Researcher: The binder covers a patch of helices and adjoining loops on a bacterial dinitrogenase iron-molybdenum cofactor biosynthesis domain-containing protein.

The target sequence is MIIAVSSKGSDLDSLVDERFGRANYFMIYDTDTDRFEALDNNVNAKSSQGVGVKAVEFLSGKNIDLVISGNFGPQAFSALTTADIKSALWSKGKVSEAIELARNDKLEYCTQANVGGHW

The starting design, a 66-residue minibinder, is MSERERLEAEIREMFRIIERLLAEGGLDVEHLRQQLIIVRKLPNLEKKKRMGENLYAKVMEAKAAQ

Computed backbone of the complex, before any changes:
């Protein structure tokens, strides 16, 4: 399973960023291989609008199964659905903790957006 | 032609049809174009086909509502 986590920094000890589209990084983690990479999202995060959709476009080529963040706007959620990417709400700690919760099926999955646009 | 090549050709033709339908216009065309960009980037061909079919259905619904 390939998991993307919105992150304030570029390593697994970084805090989860509650903002999906405006996060500085996405931490991509493969639970089958334990490999990871940090994707720099700073250029997109500075956009005036459409950041959530642009973040999904950025992630869609990475074969992501699940995105973890604190909030998803309606356009971001719609884009994730279009990409067949599951979404979960959790931002209470580190990226590594979010990944462990996903491994243990302890995350609450979204069925709709939880915030308004521009996220 | 291999099964992979047949699937790729099927997906390509479906995207051409979607592009033509979007070019014919409508009020929601821009967000549907963004969805096509997302689906085109999917690396898994079976997922790309499934999500392309879902997008085609959305485009047909939008056109029927015009």
């Amino acid at each position: 399973m390939i998991i993307a986590v919105s992150s304030k920094g570029s390593d697994l000890d970084s805090l989860v960023d509650e903002r999906f589209g405006r996060a500085n990084y996405f931490m991509i983690y493969d639970t089958d291989t334990d490999r990871f990479e940090a994707l720099d999202n700073n250029v997109n995060a500075k956009s005036s609008q459409g950041v959530g959709v642009k973040a999904v476009e950025f992630l869609s080529g990475k074969n992501i199964d699940l995105v973890i963040s604190g909030n998803f706007g309606p356009q971001a959620f719609s884009a994730l659905t279009t990409a067949d990417i599951k979404s979960a709400l959790w931002s209470k700690g580190k990226v590594s903790e979010a990944i462990e919760l996903a491994r243990n099926d302890k995350l609450e999955y979204c069925t709709q957006a939880n915030v308004g646009g521009h996220w | 032609m291999s099964e992979r090549e047949r699937l790729e050709a099927e997906i390509r033709e479906m995207f051409r049809i979607i592009e033509r339908l979007l070019a014919e216009g409508g009020l929601d065309v821009e967000h549907l174009r963004q969805q096509l960009i997302i689906v085109r980037k999917l690396p898994n061909l079976e997922k790309k086909k499934r999500m392309g079919e879902n997008l085609y259905a959305k485009v047909m619904e939008a056109k029927a509502a015009q």

How do they meet?

Modeller: The binder's second helix lays Ile38 across target Val56, Glu57, Ala79, Thr82 and Ala83. The following loop touches target Gly61 and Asn63, and the third helix reaches target Asp84. All structures and binding effects here come from computation rather than measurement.

Researcher: What does K41E+L42I do in the first round?

Modeller: Computed binding stays about level. Lys41, in the second helix, hydrogen-bonds to the target's Glu57 backbone, whereas glutamate rests against target Ser60. Loop residue 42 touches target Ala83 either way. New hydrogen bonds elsewhere may offset the loss. The parent sequence stays.

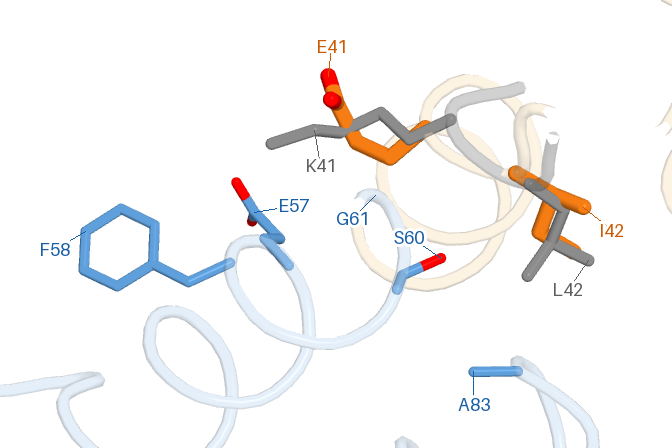
K41E+L42I near target Glu57, Ser60 and Ala83, with old side chains gray, new ones orange and target residues blue. Only one of the repeated predictions is pictured each time, with dashes for its possible hydrogen bonds; the discussion ignores those that don't recur across predictions.

Researcher: And V39R+P43F?

Modeller: The pair is predicted to weaken binding, and yields no reliable pose. Val39, in the second helix, only grazes target Thr82, while loop residue Pro43 sits against target Gly61 and Asn63. Either larger replacement might crowd the interface.

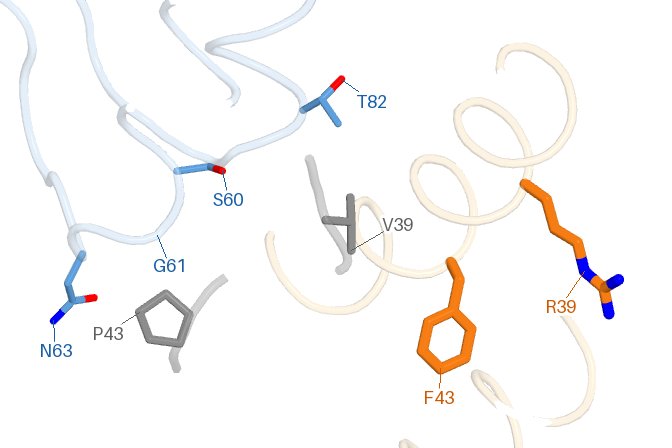
V39R+P43F overlaid on the parent pose, near target Gly61, Asn63 and Thr82.

Researcher: What about Q35Y+P43A?

Modeller: It comes out behind in the prediction, with its placement uncertain. Gln35, in the second helix, hydrogen-bonds to target Thr82. Tyrosine may be too long for that, but the proline also changes, so the cause is unresolved.

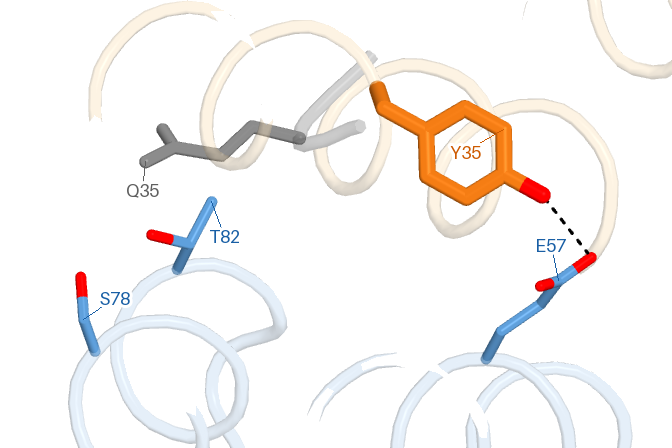
Q35Y beside target Ser78 and Thr82.

Researcher: And P43G alone?

Modeller: Predicted binding hardly moves. The proline's packing gives way to backbone hydrogen bonds from binder residues 43 and 44 to target Asn63, while Ile38 loses touch with target Val56 and Glu57. This looks like an even trade, and it is not kept.

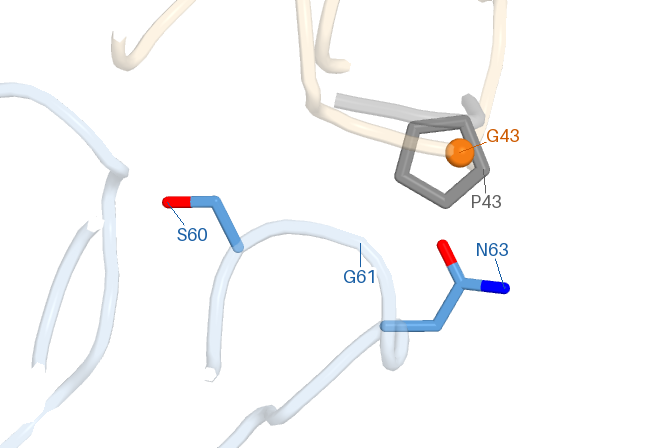
P43G beside target Gly61 and Asn63.

Researcher: How does I37F+M51F fare?

Modeller: Computed binding goes down, with no dependable pose. Ile37, in the second helix, leans on target Glu57, and Met51, in the third, on target Thr82 and Asp84. Rigid aromatic rings may fit poorly against these polar residues.

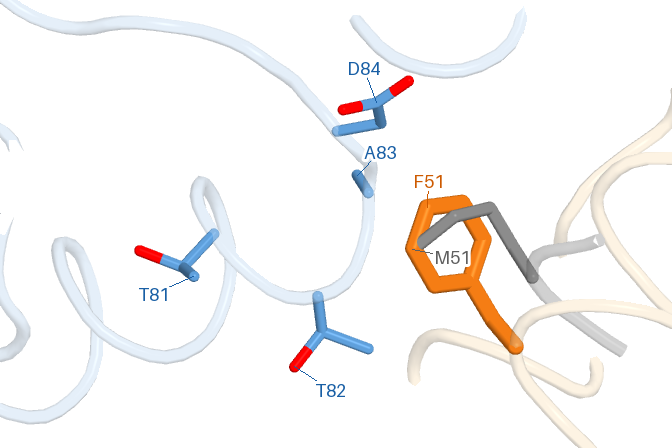
M51F near target Thr82 and Asp84.

Researcher: What about M51Q?

Modeller: It is roughly level in the prediction. Glutamine, similar in size to methionine, keeps that packing and adds hydrogen bonds to the target backbone at Thr81 and Thr82. These may merely repay the cost of shedding water. The parent sequence stands.

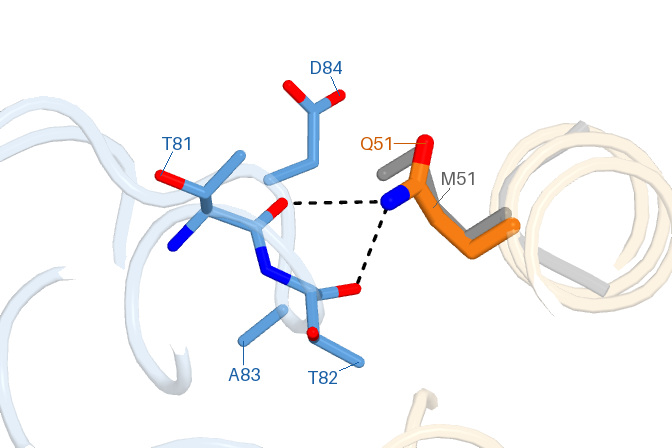
M51Q near target Thr81, Thr82 and Asp84.

Researcher: And R50G?

Modeller: This mutation is predicted to weaken binding and leaves the pose uncertain. It removes the third helix's salt bridge to target Asp84, but glycine also tends to destabilize helices, which could matter more.

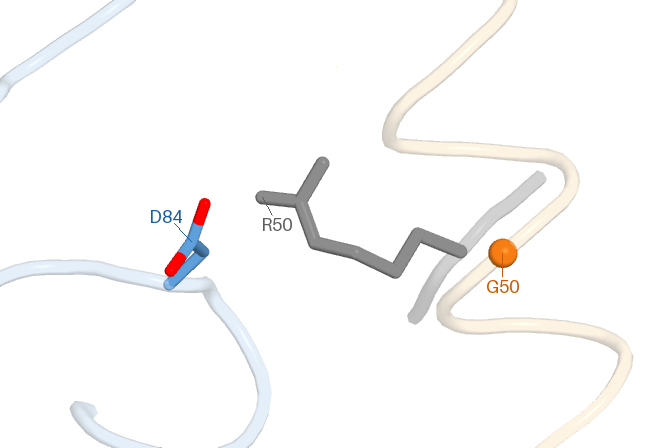
R50G opposite target Asp84.

Researcher: What happens with I38H+K47Y?

Modeller: Computed binding falls, and no convincing pose emerges. Histidine brings a polar ring to Ile38's largely hydrophobic seat. Tyrosine replaces the third helix's Lys47, which hydrogen-bonds to the target's Asp84 backbone. Either could be responsible.

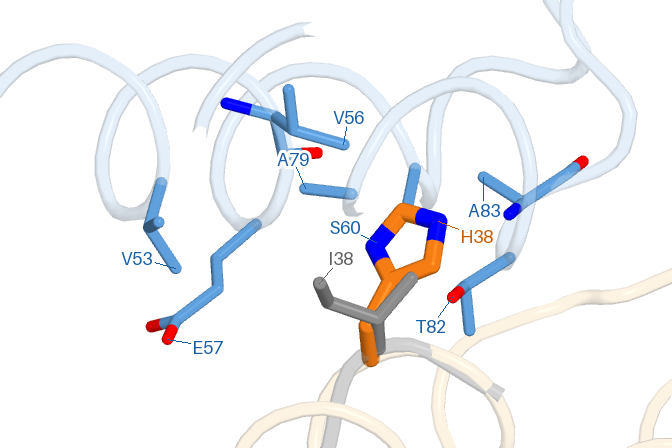
I38H overlaid on the parent pose, among target Val56, Glu57, Ala79 and Ala83.

Researcher: And M51A?

Modeller: It comes out far ahead in the prediction and becomes the parent sequence. Alanine touches target Ala83 in place of Thr82 and Asp84. Binder Lys41 gains a salt bridge to target Glu57, and Lys47 reaches the target's Ile64 backbone, though Ile38 leaves target Ala79 and Thr82. Since glutamine brings no gain and phenylalanine appears in a losing pair, I infer that a small side chain lets the helices settle better.

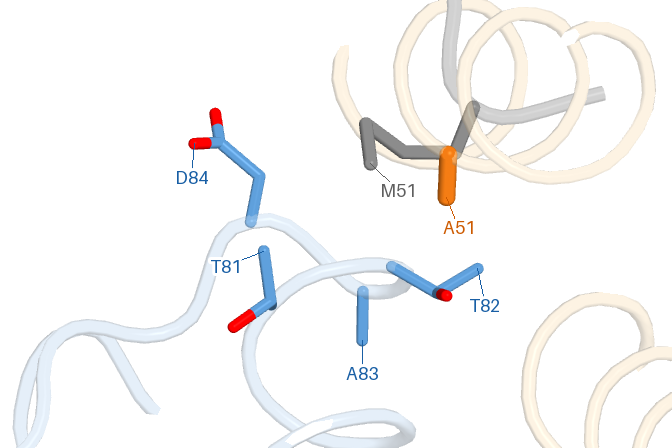
M51A near target Thr82, Ala83 and Asp84.

Researcher: What does P43A+N44D do from there?

Modeller: Computed binding drops sharply, with no trustworthy pose. The loop loses the proline lying against target Gly61 and Asn63, and gains a negative charge where Asn44 brushes target Asn63. Glycine's earlier tolerance suggests proline is not essential, and neither mutation can be singled out.

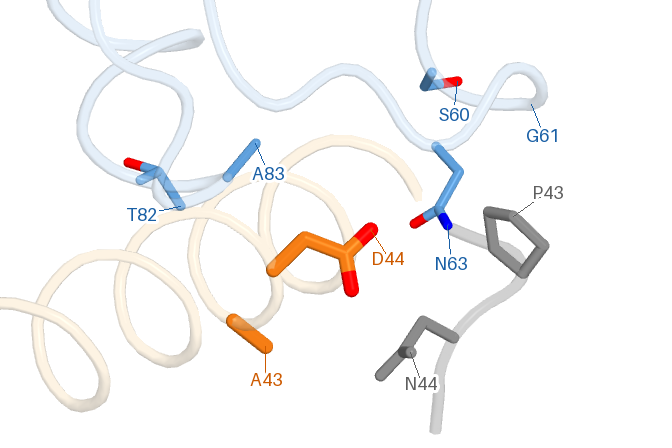
P43A+N44D overlaid on the parent pose, near target Gly61 and Asn63.

Researcher: And R50F+L55E?

Modeller: Together they are predicted to weaken binding greatly, leaving the placement unclear. Phenylalanine cannot form Arg50's salt bridge to target Asp84. Glutamate puts a charge where Leu55, also in the third helix, presses on target Thr82, and burying it could be costly.

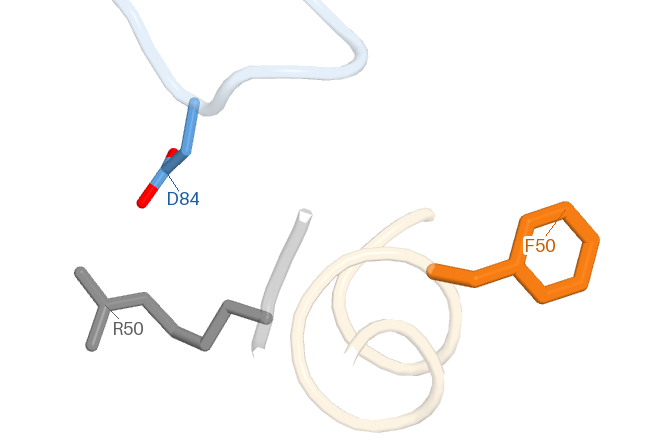
R50F overlaid on the parent pose, opposite target Asp84.

Researcher: How about K47A+R50I?

Modeller: That falls far behind in the prediction, without a reliable pose. In the parent sequence, Lys47 pairs with target Asp65 and Arg50 with target Asp84. Making both nonpolar plausibly leaves this acidic edge without partners.

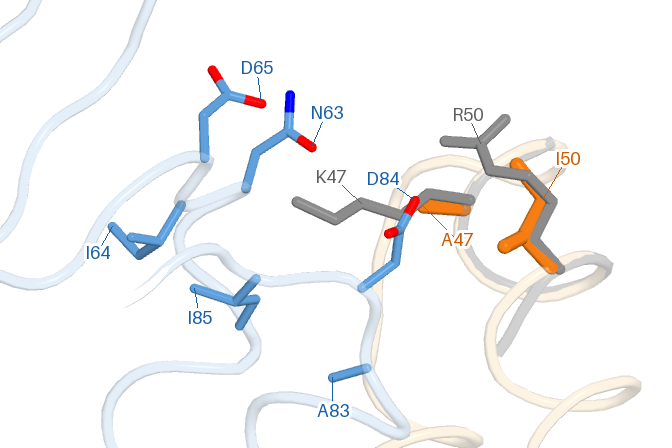
K47A+R50I overlaid on the parent pose, near target Ile64, Asp65 and Asp84.

Researcher: And H31L?

Modeller: Computed binding goes down. His31, in the second helix, scarcely reaches target Gln75, while leucine packs against it. The added contact does not explain the decline.

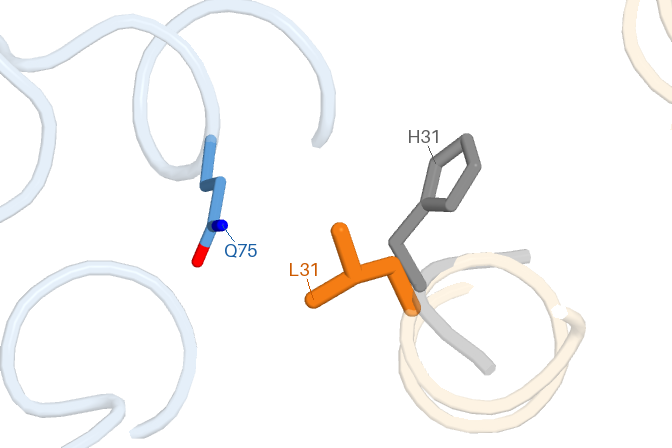
H31L beside target Gln75.

Researcher: What about I38T+K58L?

Modeller: A large loss of binding is predicted, and the pose is doubtful. Threonine offers less hydrophobic surface to target Val56 and Glu57. Leucine cannot make the hydrogen bonds that Lys58, in the third helix, forms with target Ser78 and Thr82. Both may contribute.

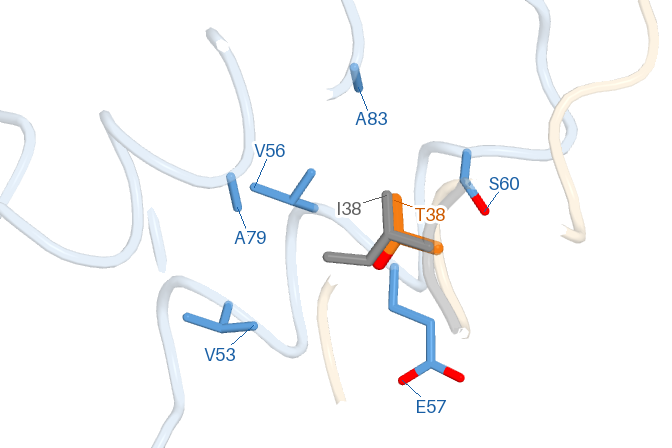
I38T near target Val56 and Glu57.

Researcher: And R50H?

Modeller: Computed binding is essentially unchanged, so the parent sequence stays. Histidine makes no lasting target contact, and Lys47 lets go of the target's Ile64 backbone. The salt bridge to target Asp84 thus seems dispensable here, suggesting that glycine's earlier cost involved the helix itself.

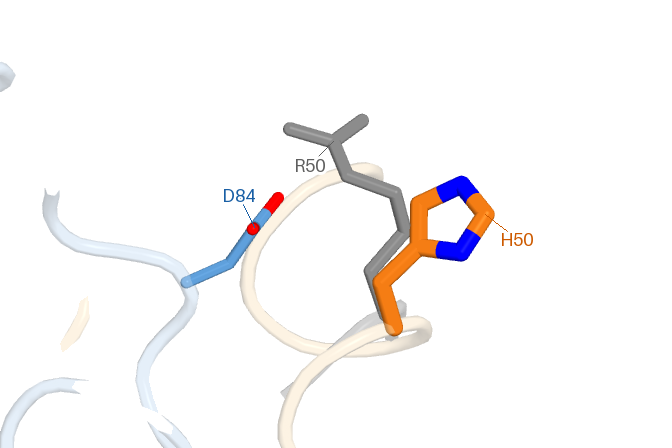
R50H opposite target Asp84.

Researcher: What does Q35H+K47R do?

Modeller: It is predicted to strengthen binding and is carried forward. His35 keeps glutamine's hydrogen bond to target Thr82, loses the one to Ser78, and spreads over Ser78, Ala79 and Thr82. Arg47 retains lysine's contacts and adds hydrogen bonds to target Asn63 and the Asp84 backbone. Broader contact at either position could explain the gain.

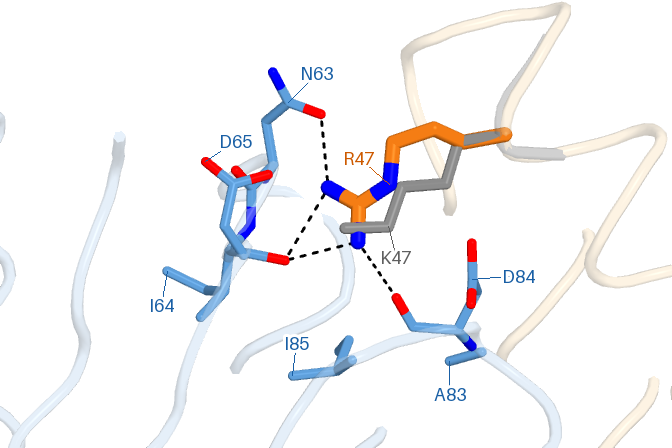
K47R among target Asn63, Ile64, Asp65 and Asp84.

Researcher: And D28G+R47Q?

Modeller: This round comes out ahead in the prediction and is kept. Loop residue 28 has no stable target contact before or after. Gln47 gives up arginine's network, including the salt bridge to target Asp65, for a hydrogen bond to the target's Ala83 backbone. The contacts do not account for the improvement, and neither mutation is tested alone.

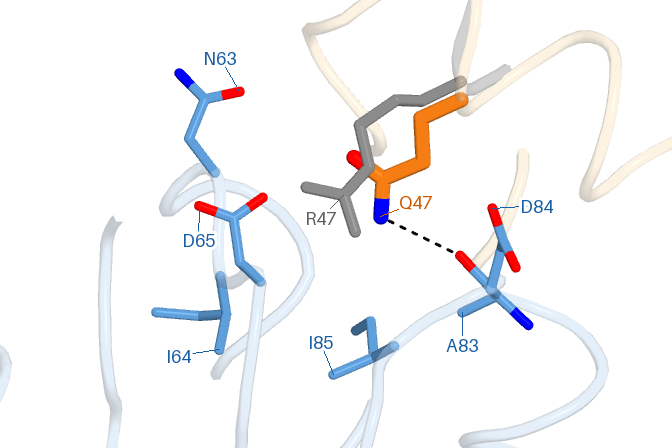
R47Q near target Asn63, Asp65 and Ala83.

Researcher: Which design is best overall?

Modeller: The one carrying D28G+Q35H+K47Q+M51A, which has a confidently modelled interface and is predicted to bind far better than the start.

Its sequence is MSERERLEAEIREMFRIIERLLAEGGLGVEHLRQHLIIVRKLPNLEQKKRAGENLYAKVMEAKAAQ

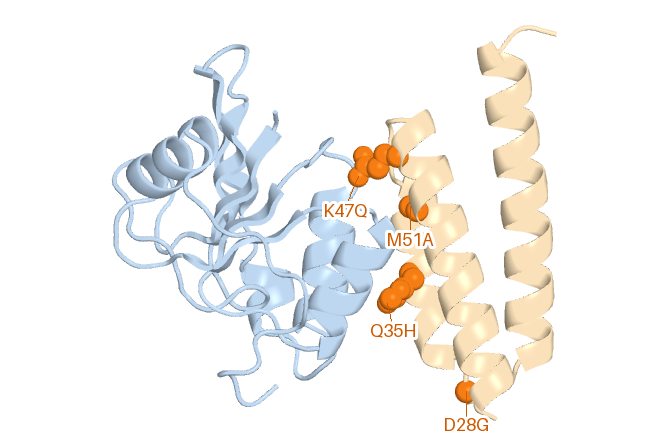
The final complex, with the target pale blue, the binder pale orange and side chains that differ from the start as orange spheres.

Researcher: So what does this target want from a binder?

Modeller: The predictions most clearly favor a small side chain at binder position 51, against target Ala83. The favored design also has hydrophobic Ile38 on target Val56 and Glu57, Leu55 on target Thr82, and Lys41 pairing with target Glu57. Polar His35, Asn54 and Lys58 supply hydrogen bonds across target Ser78, Thr81 and Thr82. Position 47 does well with a polar side chain that reaches the target backbone, and it need not be charged.

The predictions disfavor glycine at 50 and leucine at 31. Paired mutations suggest, less certainly, avoiding polar replacements at 38, phenylalanine at 51, and making both 47 and 50 nonpolar.